# Shaping a nanobody against a YchJ-like protein

Our target is a bacterial YchJ-like middle NTF2-like domain-containing protein.

Target sequence: MNCPCGNSQQSYETCCKKFHEGTPPSTAIELMRSRYSAYALKNADYIMDTTHPKSPYFEKKRTRWKHAILMFCNQNTFNQLEILDYGENWVHFKAYVSDFVLNEKSTFEKINQRWFYLKGELSQKATNPG

Starting nanobody, numbered sequentially rather than by an antibody scheme: QVQLQESGGGSVQAGGSLKLSCAASGRTSSIDFYGWFRQAPGQDREFVATINRRGGTNYADSVKGRFTISRDNAKNTGYLQMNSLKPEDTAVYYCAALEFFGRGFHPRILYWGQGTQVTVSS

Nothing here is measured: all structures and binding effects are computational predictions.

## 1. F105I

We begin in CDR3, where Phe105 nestles among the target's Tyr36, Tyr39, Phe72, Phe78, Phe93, Val97 and Leu102. With isoleucine there, the binder is predicted to underperform the template, our best design so far. The variant cannot be placed reliably on the target. Perhaps a smaller, branched side chain fills this aromatic pocket poorly.

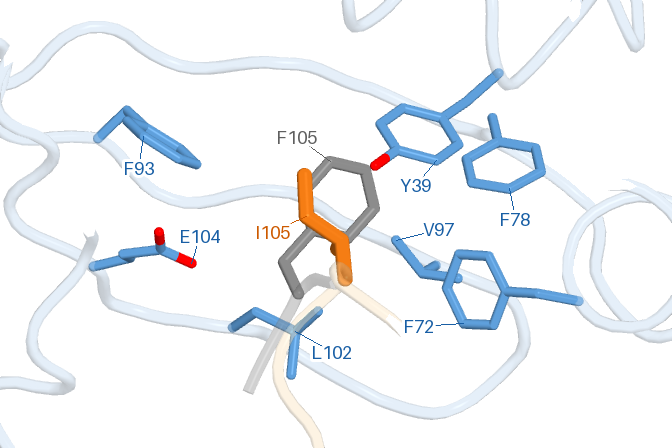
F105I, with the old side chain gray, the new one orange and target residues, including Tyr39, Phe72 and Leu102, blue. Only one of the repeated predictions is pictured each time, with dashes for its possible hydrogen bonds; the text follows the consensus of the predictions, so the two can differ.

## 2. G104K

Next door, binder Gly104 just grazes the target's Leu102, Glu104 and Leu122. If we introduce lysine, the predicted verdict is essentially no change, so we keep the template. You might imagine a salt bridge to target Glu104, but the binding geometry is too uncertain to show one.

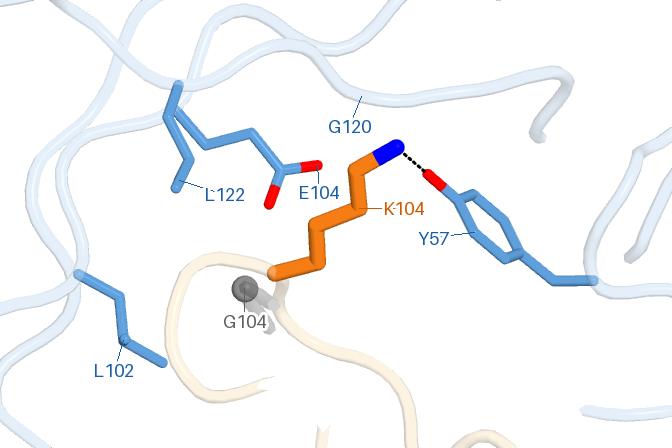
G104K beside target Leu102, Glu104 and Leu122.

## 3. L98R+L110F

In CDR3, Leu98 rests on target Met71, while Leu110 meets Arg64, His67 and Ala68 on the same target helix. Introducing both substitutions lowers the predicted affinity. No dependable pose emerges. Charge beside the methionine or bulk against the helix could be responsible, and we cannot separate them.

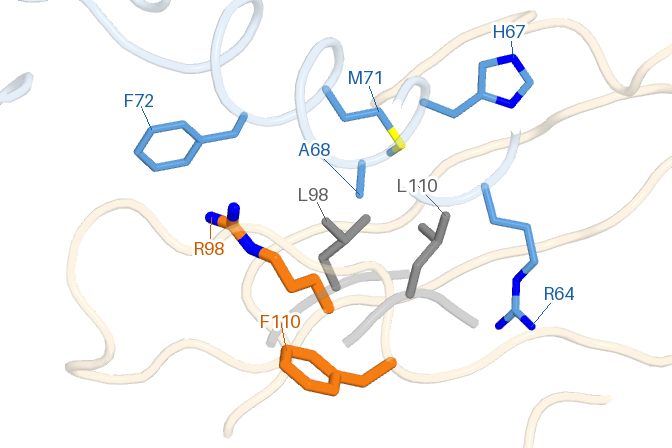
L98R+L110F near target Arg64, His67, Ala68 and Met71.

## 4. N52Y

Over in CDR2, Asn52 lies against target Gln75 and hydrogen-bonds to it. We assess tyrosine, and the binder is predicted to fall short of the template. Its new contacts are unresolved, but a long aromatic side chain probably cannot reproduce the short amide's bond.

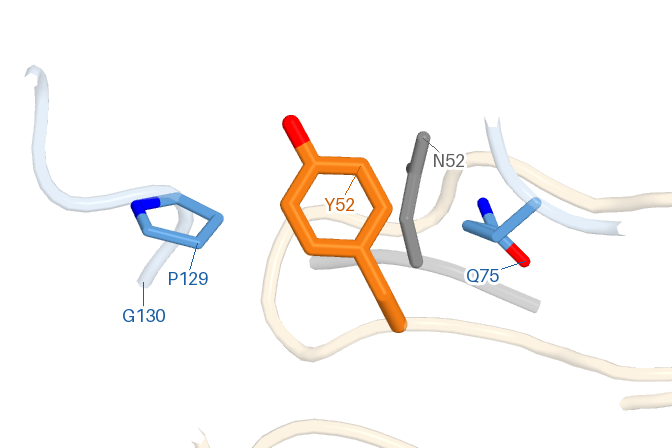
N52Y with target Gln75, Pro129 and Gly130.

## 5. L98F

Back to binder Leu98 and its contact with target Met71. If phenylalanine goes in, the computed verdict is weaker binding. We have no trustworthy pose to inspect. Since this substitution stays hydrophobic, size or shape seems to matter here.

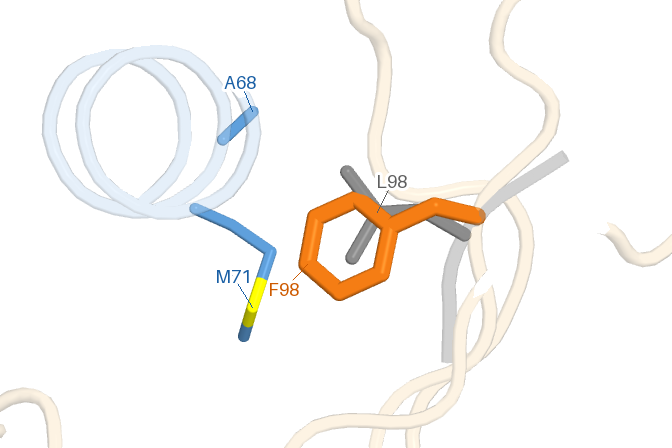
L98F beside target Ala68 and Met71.

## 6. N58L+L98W

Asn58 in CDR2 touches target Asn74 and hydrogen-bonds to its backbone, while binder Leu98 leans on target Met71. Replacing them with leucine and tryptophan decreases the expected affinity, and the variant's placement is uncertain. Leucine cannot make that side-chain bond, and tryptophan may crowd the helix. Either could account for the loss.

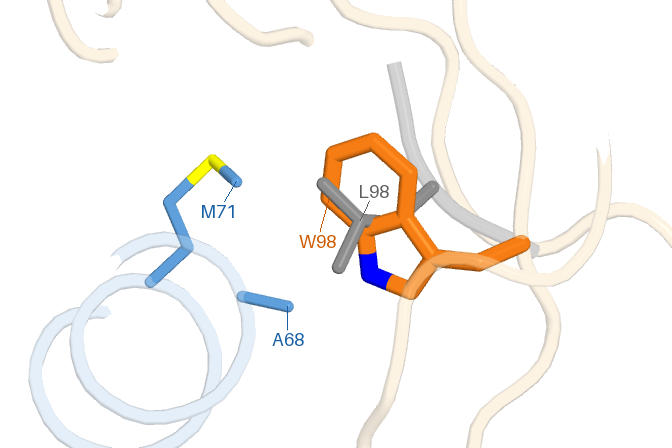
L98W beside target Ala68 and Met71.

## 7. T50Y

Thr50 in CDR2 sits against target Asn74 and Gln75, with a backbone hydrogen bond to the latter. With tyrosine, the binder is predicted to do worse than the template. The modelled complex is unreliable, though a ring may simply be too large for this spot.

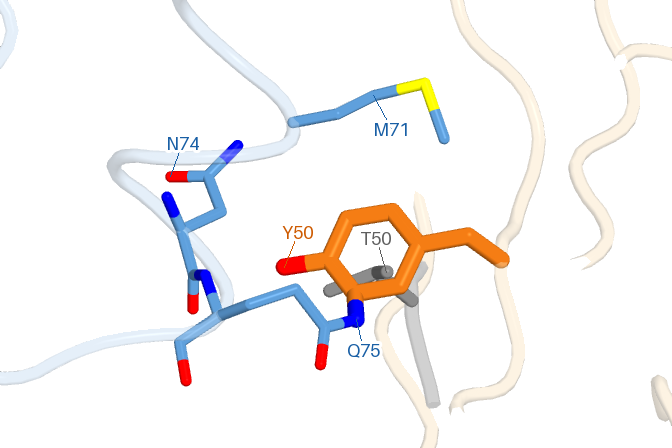
T50Y near target Met71, Asn74 and Gln75.

## 8. T50H

What about histidine in place of that threonine, against target Asn74 and Gln75? If we introduce it, the prediction is impaired binding, so the starting design remains our template. Again we get no clear pose, but the two ring substitutions together suggest that space is tight.

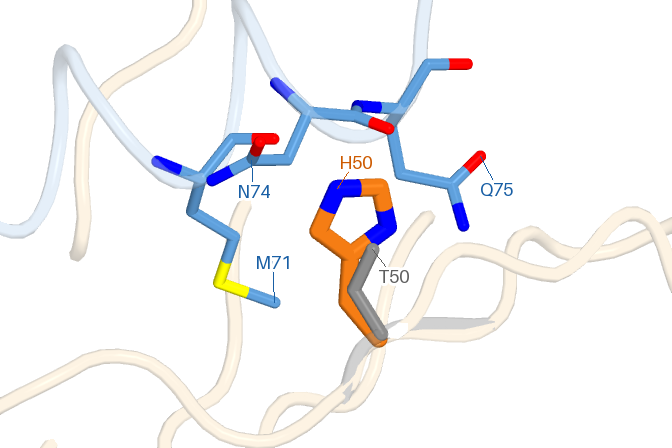
T50H laid onto the earlier design's pose, near target Met71, Asn74 and Gln75.

## 9. G102Y

Gly102 in CDR3 makes only glancing contact with target Ala126. Introducing tyrosine greatly increases the predicted affinity, and this variant becomes the template.

The new side chain lies against target Tyr57 and Leu122 and hydrogen-bonds to Tyr57. Elsewhere, binder Phe101 reaches target Tyr57, binder Ala96 meets target Met71, and binder Asn52 gains a backbone bond to target Gln75. In exchange, binder Phe33 leaves Met71, and binder Arg45 and Thr50 lose backbone bonds to the target. The tyrosine plausibly covers surface that glycine cannot reach, although the wider rearrangement may contribute.

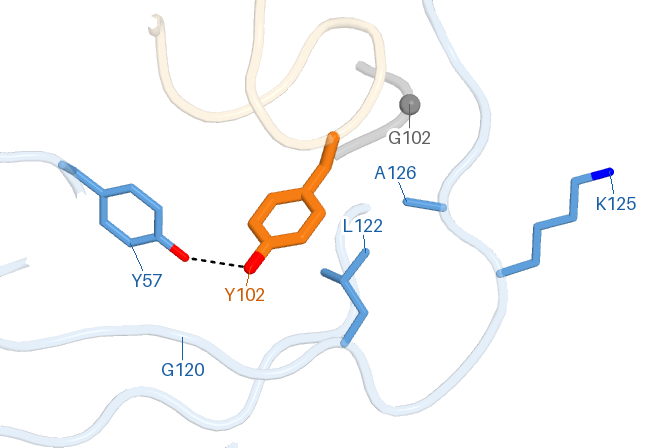
G102Y with target Tyr57, Leu122 and Ala126.

## 10. F33E+F105W

In this template, Phe33 in CDR1 touches target Gln75, and binder Phe105 now lies against target Leu102 and Ala126. We assess both substitutions together, and the binder is predicted to outperform the template. Both carry forward.

Glu33 keeps the Gln75 contact. Trp105 fits against target Tyr39, Phe72 and Leu102 and hydrogen-bonds to target Glu104, while binder His106 switches its bond from Glu104 to target Tyr117. Binder Ala96 and Tyr102 release target Met71 and Leu122, respectively. Tryptophan offers a broad ring and a hydrogen-bond donor, which may suit an oily pocket with an acidic neighbor. Still, we cannot credit either substitution alone.

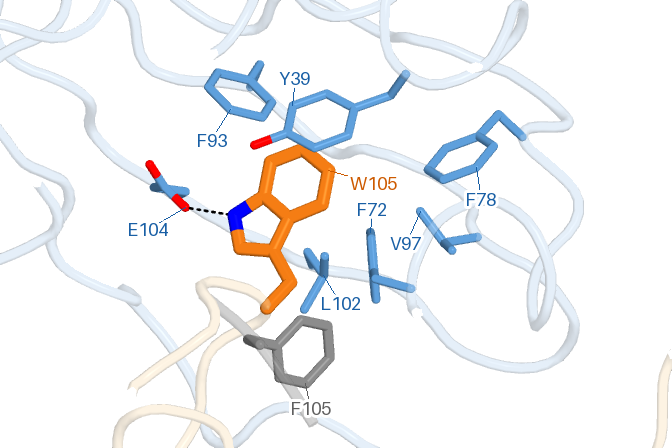
F105W among target Tyr39, Phe72, Leu102 and Glu104.

## 11. F100L

Phe100 in CDR3 rests against target Phe72. If leucine takes its place, the predicted verdict is improvement, and we adopt this variant as the template.

Leu100 still touches Phe72, and binder Leu98 now joins it. Binder Ala96 regains target Met71 and binder Trp105 reaches target Tyr36, while binder Arg53 loses target Gly130. The smaller side chain may let its neighbors settle closer.

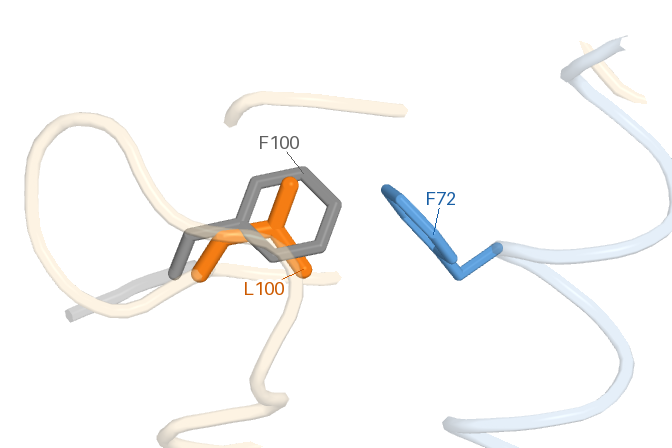
F100L beside target Phe72.

## 12. G56L+F101M

Gly56 in CDR2 makes a backbone hydrogen bond to target Gln75, and Phe101 in CDR3 contacts target Tyr57. Introducing leucine and methionine leaves the predicted affinity about unchanged, so the template stays.

Both interactions survive. Among other shifts, binder Tyr102 gains packing against Tyr57, while binder Ala96 and Leu100 lose their helix contacts. A backbone bond needs no particular side chain, and methionine may stand in for the ring, although opposing effects could also cancel.

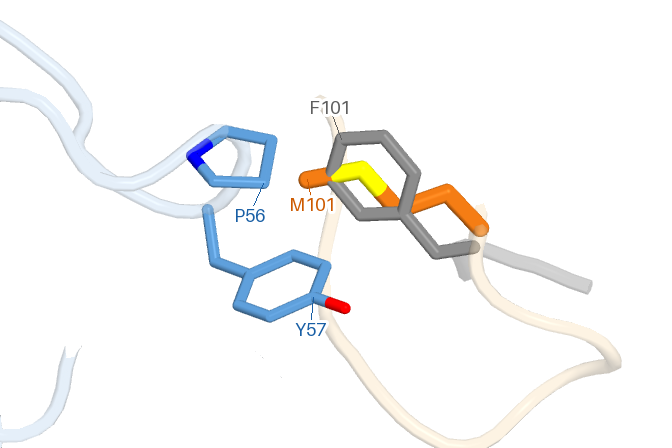
F101M beside target Pro56 and Tyr57.

## 13. P107N

Pro107 in CDR3 tucks against Ala68 and Ile69 on the target helix. With asparagine, the binder is predicted to fall far below the template.

Asn107 contacts target Tyr57 instead. Despite some gains elsewhere, binder Leu100, Phe101 and Trp105 lose target Phe72, Tyr57 and Val97, respectively. Proline probably both braces the loop and supplies a nonpolar surface, jobs that a flexible amide does poorly.

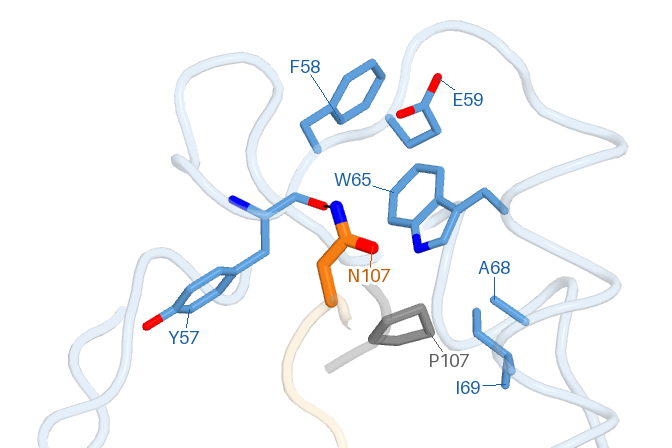
P107N with target Tyr57, Ala68 and Ile69.

## 14. A96I

At the base of CDR3, Ala96 touches target Met71. If we introduce isoleucine, the predicted verdict is severe impairment.

Ile96 still meets Met71, but binder Leu98 loses target Phe72, which binder Pro107 now touches. Binder Ile109 also takes over from Leu110 against target Arg64 and His67. The added bulk appears to push the loop into a less favorable position.

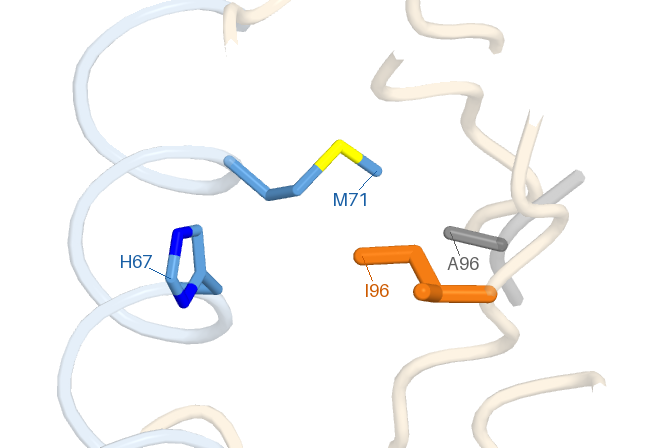
A96I beside target His67 and Met71.

## 15. G104S

Binder Gly104 now only brushes target Phe72 and Leu102. Introducing serine leaves the computed affinity much the same, and we keep glycine. Serine finds no lasting partner, although binder Trp105 picks up target Phe78. Together with the lysine variant, this suggests that a side chain here contributes little.

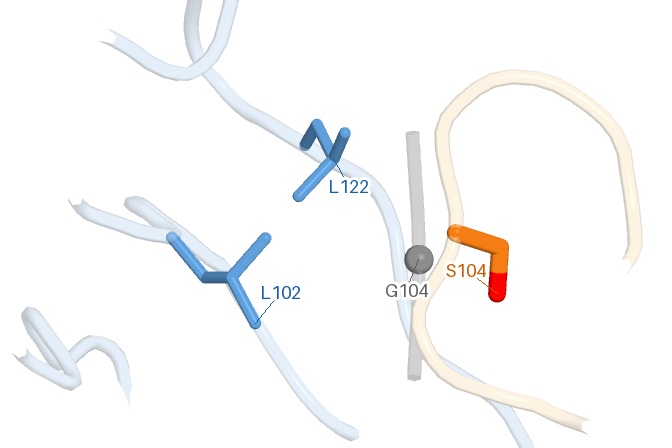
G104S near target Leu102 and Leu122.

## 16. R54S

Arg54 in CDR2 forms a salt bridge with target Asp99. We assess serine, and the binder is predicted to perform like the template, which we retain.

The bridge disappears, and serine makes no stable contact. Binder Asn52 now holds target Gln75 through a backbone bond, and binder Trp105 gains target Phe78. Perhaps competition from water leaves that salt bridge worth little.

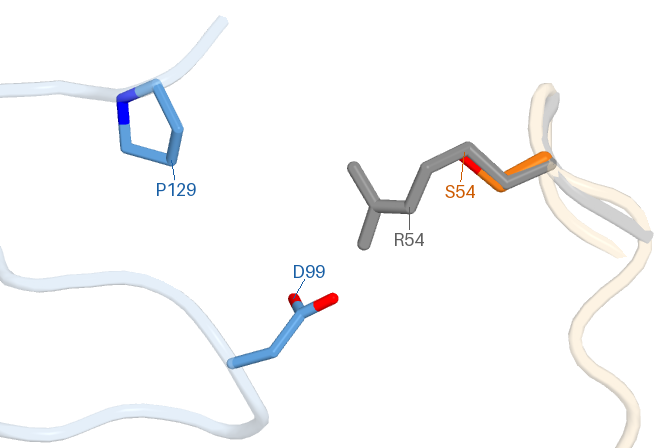
R54S near target Asp99 and Pro129.

## What this target wants

Our best design carries F33E+F100L+G102Y+F105W. It is predicted to bind far better than the starting nanobody, with a confidently modelled interface.

Final sequence: QVQLQESGGGSVQAGGSLKLSCAASGRTSSIDEYGWFRQAPGQDREFVATINRRGGTNYADSVKGRFTISRDNAKNTGYLQMNSLKPEDTAVYYCAALELFYRGWHPRILYWGQGTQVTVSS

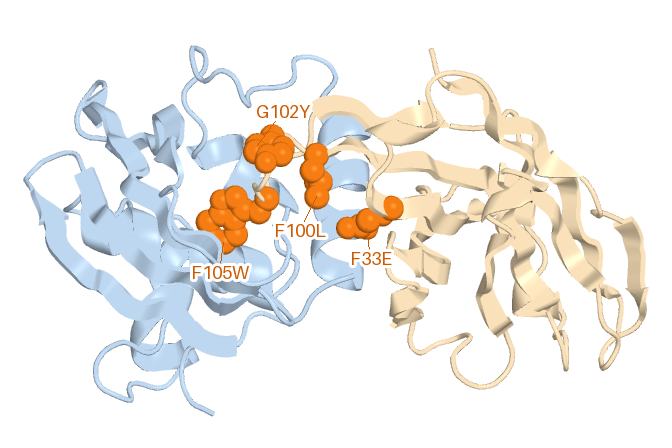
The final complex, with the target pale blue, the binder pale orange and side chains that differ from the start as orange spheres.

The predictions favor a large aromatic at binder position 105, in the pocket lined by target Tyr36, Tyr39, Phe72 and Leu102, where tryptophan also bonds to target Glu104. They strongly favor tyrosine over glycine at binder position 102, though its initial contacts do not persist in the final model, leaving its role uncertain.

Along the target helix from Arg64 to Phe72, they favor modest nonpolar side chains: binder Ala96, Leu98, Leu100 and Pro107, supported by Leu110 and framework Phe37 and Trp112. Around target Asn74 and Gln75, they favor compact hydrogen-bonding partners: binder Thr50, Asn52 and, less certainly, Asn58.

Binder positions 54 and 104 appear tolerant. What the predictions advise against is putting rings at 50 or 52, adding bulk at 96 or 98, or giving up the proline at 107 or the aromatic at 105.